# Side-chain swaps in an antibody Fv against a HicB-like antitoxin

## The starting design

The starting design was a 234-residue antibody Fv, modelled against a HicB-like antitoxin from an Oxalobacteraceae toxin-antitoxin system. The target sequence may represent just one domain of that protein.

Target sequence: MYYPLYVWKDSGSAYGATFPDLPGVNTAADEIEDLPAMAQEAVECMYDGEDSMPPASPIEHWKDSKDYQSGFWMLIDINLAQIPRKNHRTT

Starting VH and VL: VH: QVQLVQSGAEVKKPGASVKVSCKGSGYTSDNYLIHWVRQAPGQRLEWIGEIYPAIGWTKYNQKFKGRVTLTVDISASTAYMELSSLRSEDTAVYYCARSKNFGPLPGAFDIWGQGTLVTVSS VL: DVVMTQSPLSLPVTPGEPASISCRSSQSLRSRSLQMYFNWYLQKPGQSPQLLIYGVSNRASGVPDRFSGSGSGTDFTLKISRVEAEDVGVYYCMQGLSPTITFGQGTKVEIK

Here is the predicted structure of the unmutated complex.
Amino acid sequence: MYYPLYVWKDSGSAYGATFPDLPGVNTAADEIEDLPAMAQEAVECMYDGEDSMPPASPIEHWKDSKDYQSGFWMLIDINLAQIPRKNHRTT
Amino acid sequence: QVQLVQSGAEVKKPGASVKVSCKGSGYTSDNYLIHWVRQAPGQRLEWIGEIYPAIGWTKYNQKFKGRVTLTVDISASTAYMELSSLRSEDTAVYYCARSKNFGPLPGAFDIWGQGTLVTVSS
Amino acid sequence: DVVMTQSPLSLPVTPGEPASISCRSSQSLRSRSLQMYFNWYLQKPGQSPQLLIYGVSNRASGVPDRFSGSGSGTDFTLKISRVEAEDVGVYYCMQGLSPTITFGQGTKVEIK
Repeated sequence: MYYPLYVWKDSGSAYGATFPDLPGVNTAADEIEDLPAMAQEAVECMYDGEDSMPPASPIEHWKDSKDYQSGFWMLIDINLAQIPRKNHRTT
Repeated sequence: QVQLVQSGAEVKKPGASVKVSCKGSGYTSDNYLIHWVRQAPGQRLEWIGEIYPAIGWTKYNQKFKGRVTLTVDISASTAYMELSSLRSEDTAVYYCARSKNFGPLPGAFDIWGQGTLVTVSS
Repeated sequence: DVVMTQSPLSLPVTPGEPASISCRSSQSLRSRSLQMYFNWYLQKPGQSPQLLIYGVSNRASGVPDRFSGSGSGTDFTLKISRVEAEDVGVYYCMQGLSPTITFGQGTKVEIK
């Protein structure tokens, strides 16, 4: 499932990144090409083994937020194992 | 300046409900999470839940699920926590706190309200 | 849920001396760059908690450099290089990893 990732870089720092749809899920990387892997890992740390997570918004949903105006966007394909620990969803 | 100002102290009987307010100023609340945390006398801080108004997401500590409801009035910049079926062990100071969903402070509670004492007694 | 265990629970100090507080988690907190969800808070007498350290080792705005945080995995430490009278209060560690945010028991720092 594709989630919009907001990416910014302050002077002299690593790239910071946040998922506006996934509260508390943030990551960083020194190189922009490392962000997809770091972002996937951050989502796994928060949601792997969970029964649900917030749905993804279209990238346009955040375009008018004053918090997301000084960087750029990436779409990240988030792939989680959706199998509950010892329980199946419907069996 | 950014502040969270909570409603005043409450005295309740067992079985009643309480609704505590948390008004933000100096910032919009639609891009922040509001957390609720309580501290019973002599006890550690205990996280109750969070609300993320920007997407309508709430999350509750399982201990309180079914008794707690978090809401927000965005136009008033005010978050609410309602706790029902009160018991004497719910006597505590209740705090609201915010976290950014953006920048280098992931999940950090950077601004706290002043606290609201809720006393549950017969 | 992740249990956070602080040591010591009471820490009497002499002003000017160093102080050290440990926090141990019941599960390994994954430290990935700056994305570890481990924070320290100070609750001064009669006040609300205030953010002290975020992401294990980063000082919050306005926090003096005598405060430092370190650690990884299950073991985390807050150090005060020279305790001042204004540093008294209860120190809490916190983890923000899903599903439930949890705090340590608190460490009461007081002047002896």

All structures and binding effects described here were computed, not measured in a laboratory. Numbering runs sequentially along each chain, without an antibody numbering scheme. Binder residues carry VH or VL, and residues without a chain label belong to the target.

The heavy chain gathered around target P23, which touched VH L33, VH Y52 and VH N101. In CDR-H2, VH A54, VH I55 and VH W57 covered a largely nonpolar patch formed by M53, P54 and W62. In CDR-H3, VH N101 hydrogen-bonded to the target backbone, while VH F102 lay among the aromatic residues Y6, W8 and Y68. The light chain reached G24 and N26 through CDR-L1, and the helical residues C45 and M46 through CDR-L3.

## Candidate 1: VH Y27D + VH I55F + VH F102W + VL G96F

VH Y27 had no consistent target contact, and VL G96 only grazed M46. VH I55 rested against D21, P54 and W62, and VH F102 against Y6, W8 and Y68.

Swapping in all four residues was predicted to leave a weaker binder, so the starting design remained the current lead. The complex could not be modelled reliably. Three swaps added bulk at the interface, making crowding plausible, but none could be blamed individually.

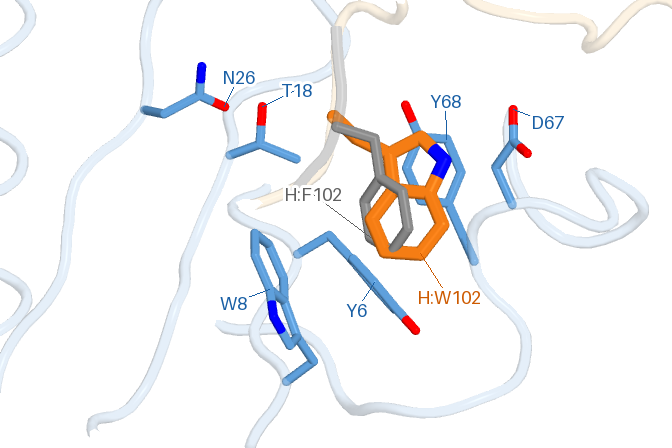
VH F102W is shown with the old side chain in gray, the new one in orange, and target residues including Y6, W8 and Y68 in blue. In every panel, a dashed line is a polar contact in that particular model; only those that persist from model to model count as bonds in the text.

## Candidate 2: VH F102T

This swap put a small, polar threonine in place of the ring that touched Y6, W8 and Y68.

The predicted call was little change in binding, and the current lead stayed. Threonine contacted D67 and Y68. Elsewhere, VH W57 gained contact with P23 and VL Y37 lost contact with M46. The aromatic ring was apparently dispensable in this design, despite its aromatic neighbours.

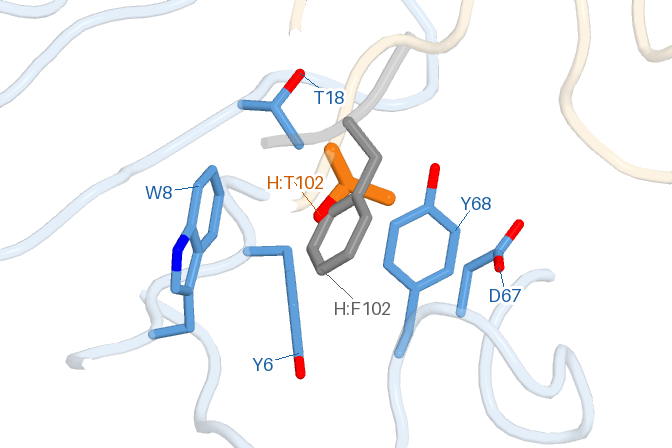
VH F102T is shown among target Y6, W8, T18, D67 and Y68.

## Candidate 3: VH I55L + VH N101R + VH F102P + VL Q35G

VH N101 hydrogen-bonded to the backbone of F19, P20 and G24, and through its own backbone to T18. VH I55 touched D21, P54 and W62, VH F102 met the aromatic cluster, and VL Q35 lay against N26.

Modelling suggested that, with these swaps, the binder lost a great deal of affinity, and they were dropped. No dependable pose emerged. Arginine was probably too long to reproduce asparagine's close hydrogen bonds, although proline and glycine could also have altered the loops.

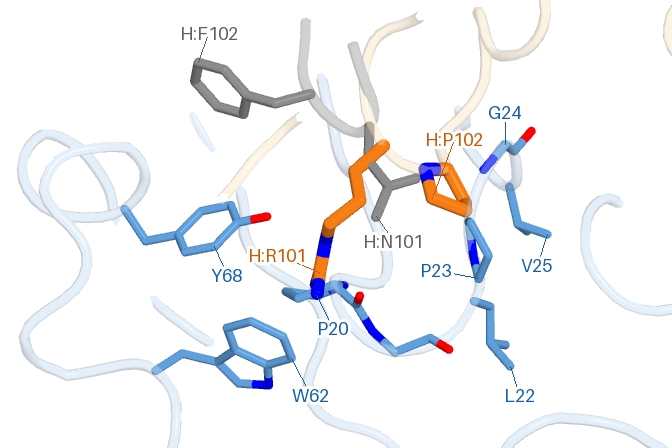
VH N101R + VH F102P are overlaid on the earlier design's pose, near target P20, D21, P23, G24 and Y68.

## Candidate 4: VH F102P

Here proline alone replaced the phenylalanine beside Y6, W8 and Y68.

Swapping it in was predicted to weaken binding, and the current lead was unchanged. The binder's placement became uncertain. Since threonine had been tolerated, losing the ring was an unlikely explanation. Proline restricts backbone angles and lacks an amide hydrogen, so it may have distorted the loop next to VH N101.

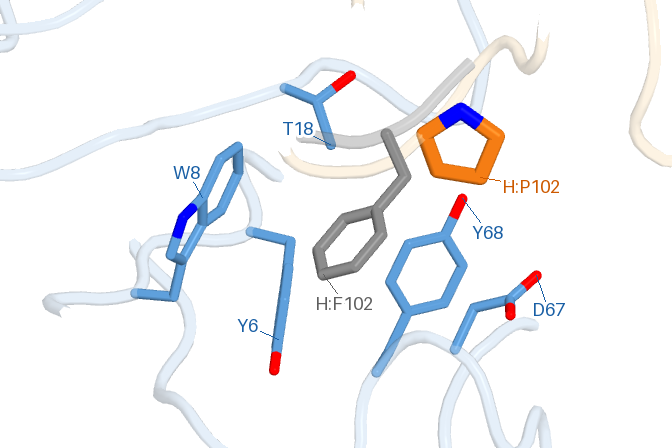
VH F102P is shown with target Y6, W8, T18, D67 and Y68.

## Candidate 5: VL L97F

VL L97, in CDR-L3, rested against C45 on a target helix. Phenylalanine offered a larger, flatter hydrophobic surface.

The predicted call was greatly enhanced binding, and this candidate became the current lead. Yet the new ring only brushed C45 and M46. VH W57 gained contact with P23, and VH F102 lost Y6. VH N101 now bonded to T18 through its side chain instead of its backbone, which bonded to Y68.

The local contacts did not explain so large a gain. The ring may have helped shape the binding loops or settle the Fv against the target.

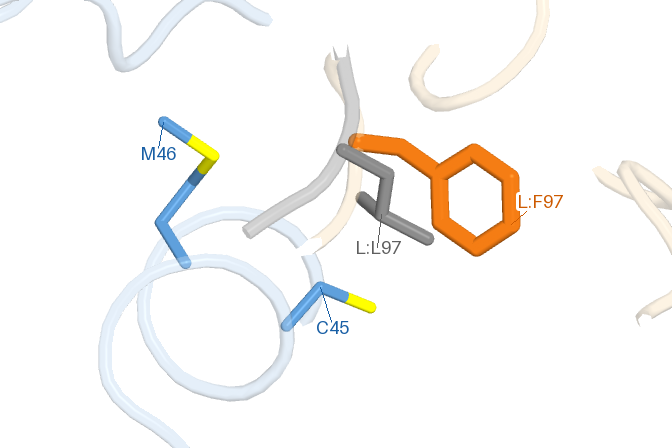
VL L97F is shown beside target C45 and M46, with the old binder overlaid on the new pose.

## Candidate 6: VH Y52D + VH N101Y + VL R32K + VL Y37W

In the current lead, VH Y52 and VH N101 both touched P23 and bonded to the nearby target backbone. VL R32 contacted A14 and A28 and formed a salt bridge with D30. VL Y37 bonded to the backbone of N26.

Modelling suggested a large loss of affinity, and the swaps were discarded. With no trustworthy pose, the cause remained open. Replacing both hydrogen-bonding partners of the P20 backbone, one with a short acid and one with a bulky ring, was a plausible contributor.

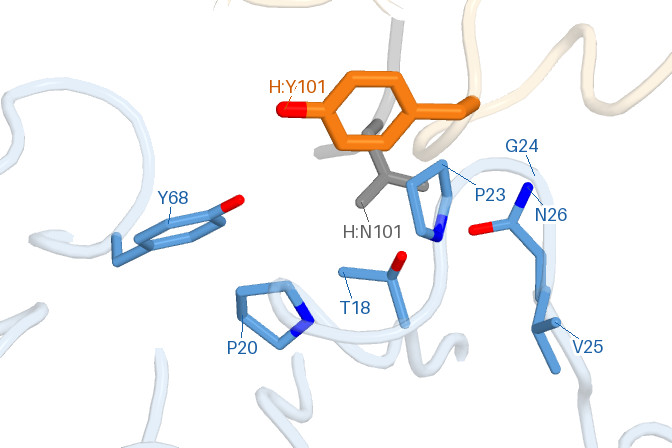
VH N101Y is shown near target T18, P20, P23, G24 and Y68.

## Candidate 7: VH P106A + VL Y37N + VL P99S + VL I101Y

VH P106 touched W8 and N26, VL Y37 bonded to the N26 backbone, and VL P99 lay against M46 and E50. VL I101 had no persistent target contact.

Swapping in this set was predicted to make a stronger binder. It became the current lead, retaining VL L97F.

The new residues touched little: VH A106 grazed N26, VL S99 kept M46, and neither VL N37 nor VL Y101 held a contact. The pose shifted, however. The VH A54 backbone bonded to H61, VH I55 met D21, and VH K59 formed a salt bridge with E50. Hydrogen bonds from VH S29 to D67 and VH N101 to T18 disappeared, as did the contact between VH W57 and P23. Removing two prolines may have let the loops reseat, but the credit belonged to the whole set.

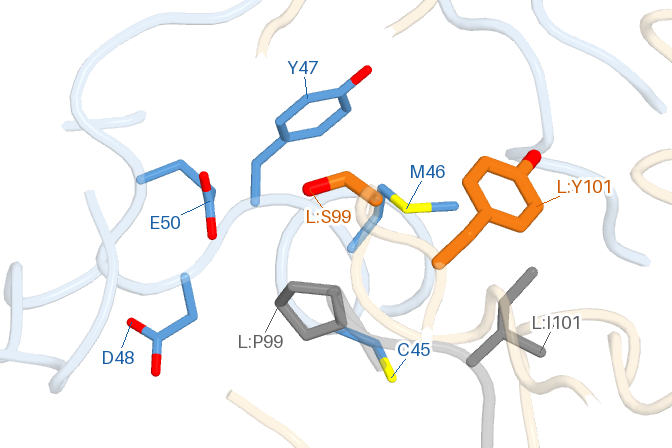
VL P99S + VL I101Y are shown with target C45, M46, Y47, D48 and E50.

## Candidate 8: VL M36R

VL M36, in CDR-L1, made no regular contact with the target. Arginine introduced a positive charge there.

The predicted call was reduced binding, so methionine stayed. Arginine only skimmed N26, T27 and A28, and the pose moved. VH N101 gained hydrogen bonds, but the links from VH A54 to H61 and VH K59 to E50 were lost. Methionine may have supported the loop's shape without itself binding the target.

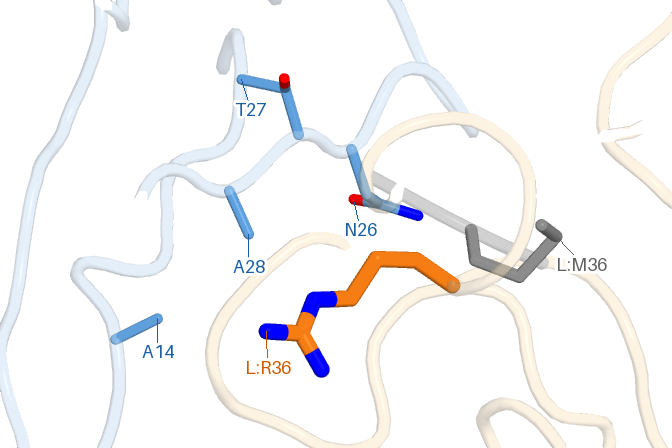
VL M36R is shown near target N26, T27 and A28, with the old binder overlaid on the new pose.

## Candidate 9: VH K100E + VH F102L + VL L34A + VL Q35I

VH K100 formed a salt bridge with D67, and VH F102 touched W8, T18, D67 and Y68. VL L34 nestled among V25, A42, C45 and M46, while VL Q35 paired backbone to backbone with N26.

Modelling suggested that the binder lost affinity, and the current lead held. VH L102 kept the old contacts and added Y6, and VL I35 preserved the backbone bond. In contrast, VH E100 lost the salt bridge and VL A34 reached only A42. Reversing a charge near an aspartate and underfilling a hydrophobic patch were the likeliest costs.

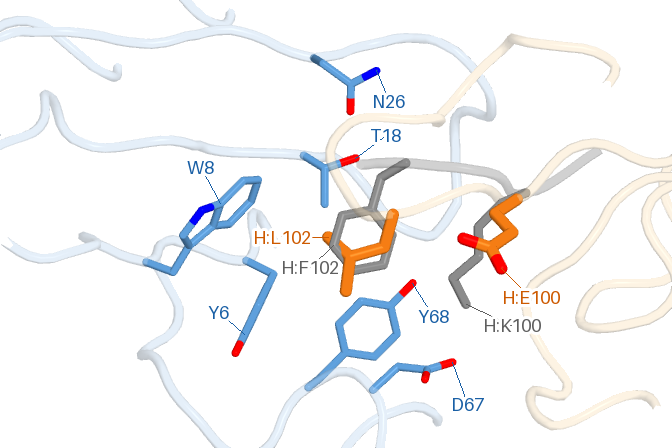
VH F102L + VH K100E are shown with target Y6, W8, T18, D67 and Y68.

## Candidate 10: VH N101R + VH F102P + VL Q35G + VL N37Y

VH N101 now touched P23 and bonded to G24 and Y68. VH F102 lay by W8 and Y68, and VL Q35 bonded to N26. VL N37, which had no stable contact, reverted to tyrosine.

Swapping in these residues was predicted to leave a much weaker binder, and none was kept. The Fv could not be placed with confidence. Three swaps were shared with candidate 3, suggesting that this trio suited neither background.

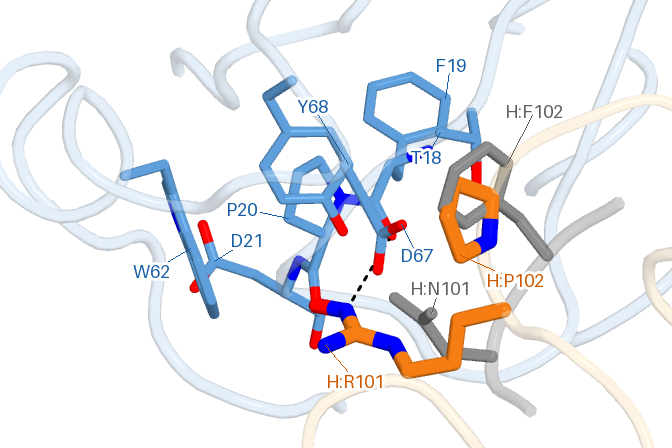
VH N101R + VH F102P are shown near target T18, F19, P20, D21 and Y68.

## Candidate 11: VH F102L + VL R32K + VL L34T + VL S99M

VH F102 contacted W8, T18, D67 and Y68, and VL R32 now formed its salt bridge with E41. VL L34 occupied the patch between V25 and the helix, and VL S99 touched M46.

The predicted call was weaker binding, leaving the current lead in place. VH L102 added Y6, and VL M99 extended to P23 and Y47. However, VL K32 only brushed M38 and E41, and VL T34 retained just A42. These CDR-L1 losses probably outweighed the additions. Keeping the positive charge had not been enough to keep the salt bridge.

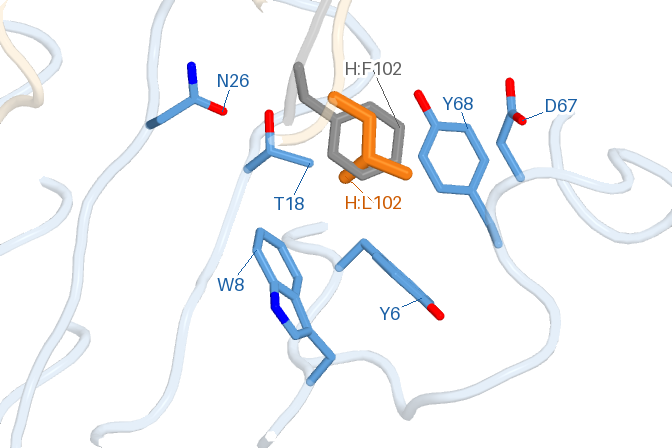
VH F102L is shown among target Y6, W8, T18, D67 and Y68.

## Candidate 12: VH I55R

VH I55 sat against the acidic D21 and the rings of P54 and W62. Arginine replaced its compact hydrocarbon with a long, charged side chain.

Modelling suggested a sharp loss of affinity, so isoleucine stayed. Arginine formed a salt bridge with D21 and still touched W62, but lost P54. The pose shifted, separating VH W57 from S52 and M53 and breaking the VH A54 bond to H61. The new charge pair, even with contacts gained elsewhere, apparently could not repay the disturbed fit of CDR-H2.

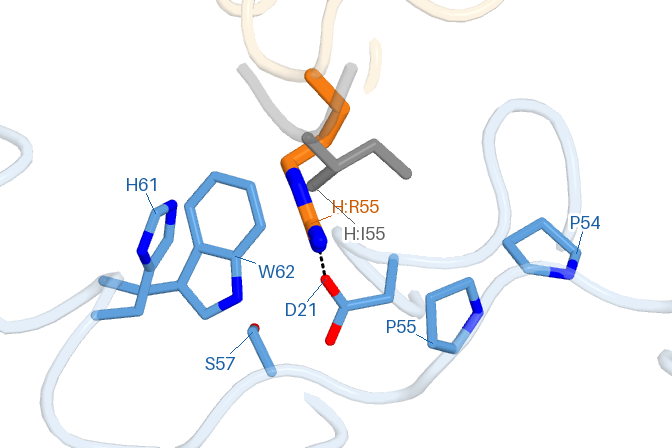
VH I55R is shown beside target D21, P54, H61 and W62.

## Candidate 13: VH W57Y + VH F102Q + VL R32Y + VL S33T

VH W57 covered S52, M53 and P54, and VH F102 touched W8, T18, D67 and Y68. VL R32 paired with E41. VL S33 fitted against M38, E41 and A42, with hydrogen bonds to T27 and A42.

Swapping in this set was predicted to give a far weaker binder, and it was dropped. In a shifted pose, VH Y57 kept only P54, and VH Q102 kept T18 and Y68. VL Y32 traded the salt bridge for contact with T27, while VL T33 bonded to the N26 backbone and touched A42 and M46. VL L34 lost V25 and A42. Poorer packing by both chains probably contributed.

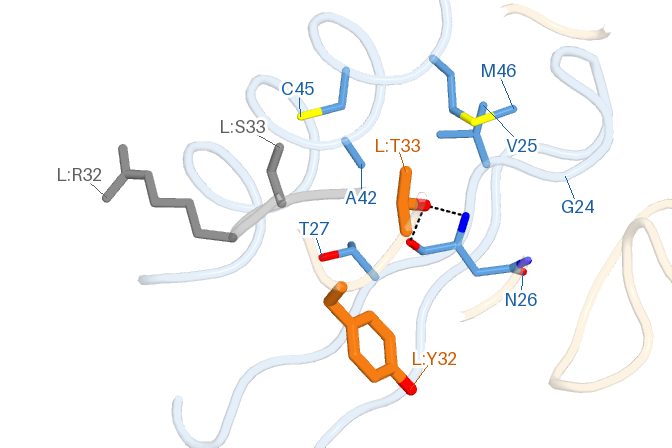
VL S33T + VL R32Y are shown near target N26, T27, A42 and M46, with the old binder overlaid on the new pose.

## Candidate 14: VH Y52W + VH I55G + VL S33N + VL Q35V

VH Y52 bonded to the P20 backbone and touched P23, while VH I55 met D21, P54 and W62. VL S33 sat between T27 and the helix, and VL Q35 paired with N26.

The predicted call was greatly reduced binding, and the current lead stood. No reliable pose was available to explain it. Tryptophan lacks tyrosine's hydroxyl, glycine offers no side chain for packing, and asparagine needs more room than serine. Any of these could have mattered.

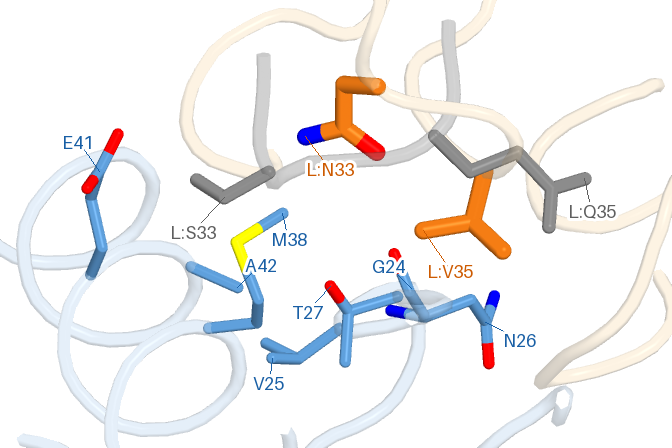
VL S33N + VL Q35V are overlaid on the earlier design's pose, near target N26, T27, M38, E41 and A42.

## Candidate 15: VH I55Y + VL L34A + VL Q35I + VL S98A

VH I55 contacted D21, P54 and W62, and VL L34 contacted V25, A42, C45 and M46. VL Q35 bonded to N26, while VL S98 only grazed M46 and E50.

Modelling suggested that the binder lost much of its affinity, and the swaps were not adopted. Its placement was again uncertain. Tyrosine may have crowded one hydrophobic patch while alanine underfilled another, though neither effect was isolated.

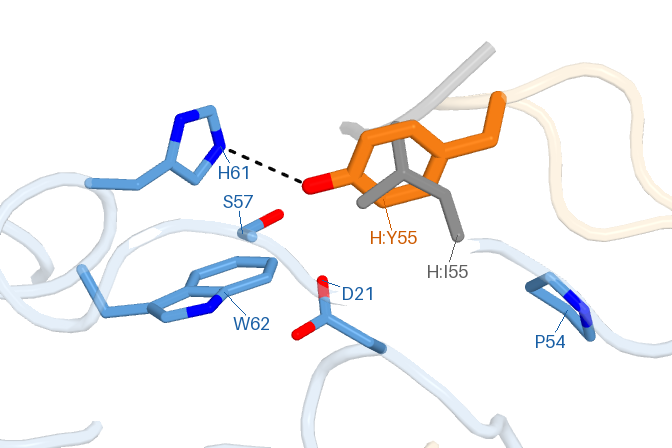
VH I55Y is shown with target D21, P54, S57, H61 and W62.

## The resulting design

The overall best was candidate 7, which differed from the start by VH P106A + VL Y37N + VL L97F + VL P99S + VL I101Y. It was predicted to bind far better than the starting design, with a confidently modelled interface.

Final VH and VL: VH: QVQLVQSGAEVKKPGASVKVSCKGSGYTSDNYLIHWVRQAPGQRLEWIGEIYPAIGWTKYNQKFKGRVTLTVDISASTAYMELSSLRSEDTAVYYCARSKNFGPLAGAFDIWGQGTLVTVSS VL: DVVMTQSPLSLPVTPGEPASISCRSSQSLRSRSLQMNFNWYLQKPGQSPQLLIYGVSNRASGVPDRFSGSGSGTDFTLKISRVEAEDVGVYYCMQGFSSTYTFGQGTKVEIK

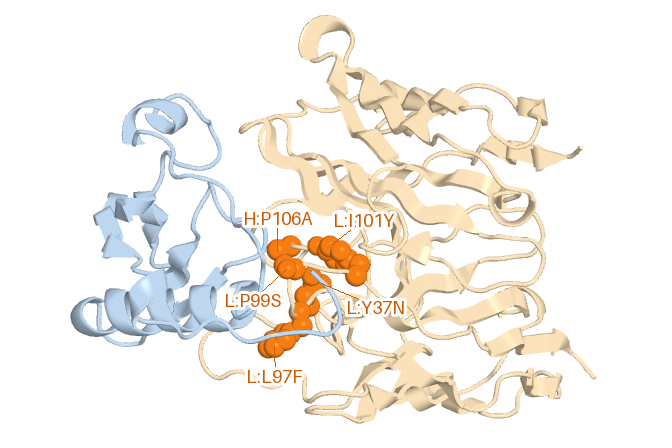
The whole final complex is shown with the target in pale blue, the binder in pale orange, and the side chains that differ from the start as orange spheres.

## What this target wants from a binder

At the centre, the predictions favored VH Y52 and VH N101, which combined contact with P23 and hydrogen bonds to the surrounding backbone. On one side they favored a compact hydrophobic residue at VH 55, against P54 and W62, and a broad ring at VH 57. On the other they favored a small serine at VL 33 and a leucine at VL 34, against the helix bearing A42, C45 and M46. Positive side chains at VH K59, VH K100 and VL R32 matched target E50, D67 and E41, respectively. Most of these preferences were inferred from contacts and grouped swaps, so they remained tentative.

The clearest single predicted gain came from phenylalanine at VL 97. A further gain came jointly from alanine at VH 106, asparagine at VL 37, serine at VL 99 and tyrosine at VL 101. These residues touched the target little or not at all, suggesting that how the loops were seated mattered alongside direct contact.

The predictions tolerated threonine at VH 102 in the starting design, but disfavored proline there and arginine at VH 55 or VL 36. Combinations that enlarged VH N101, shrank VL L34, replaced VL R32 or reversed the charge of VH K100 also fared poorly. Overall, they favored preserving close nonpolar fit and existing charge pairs over adding a new contact at their expense.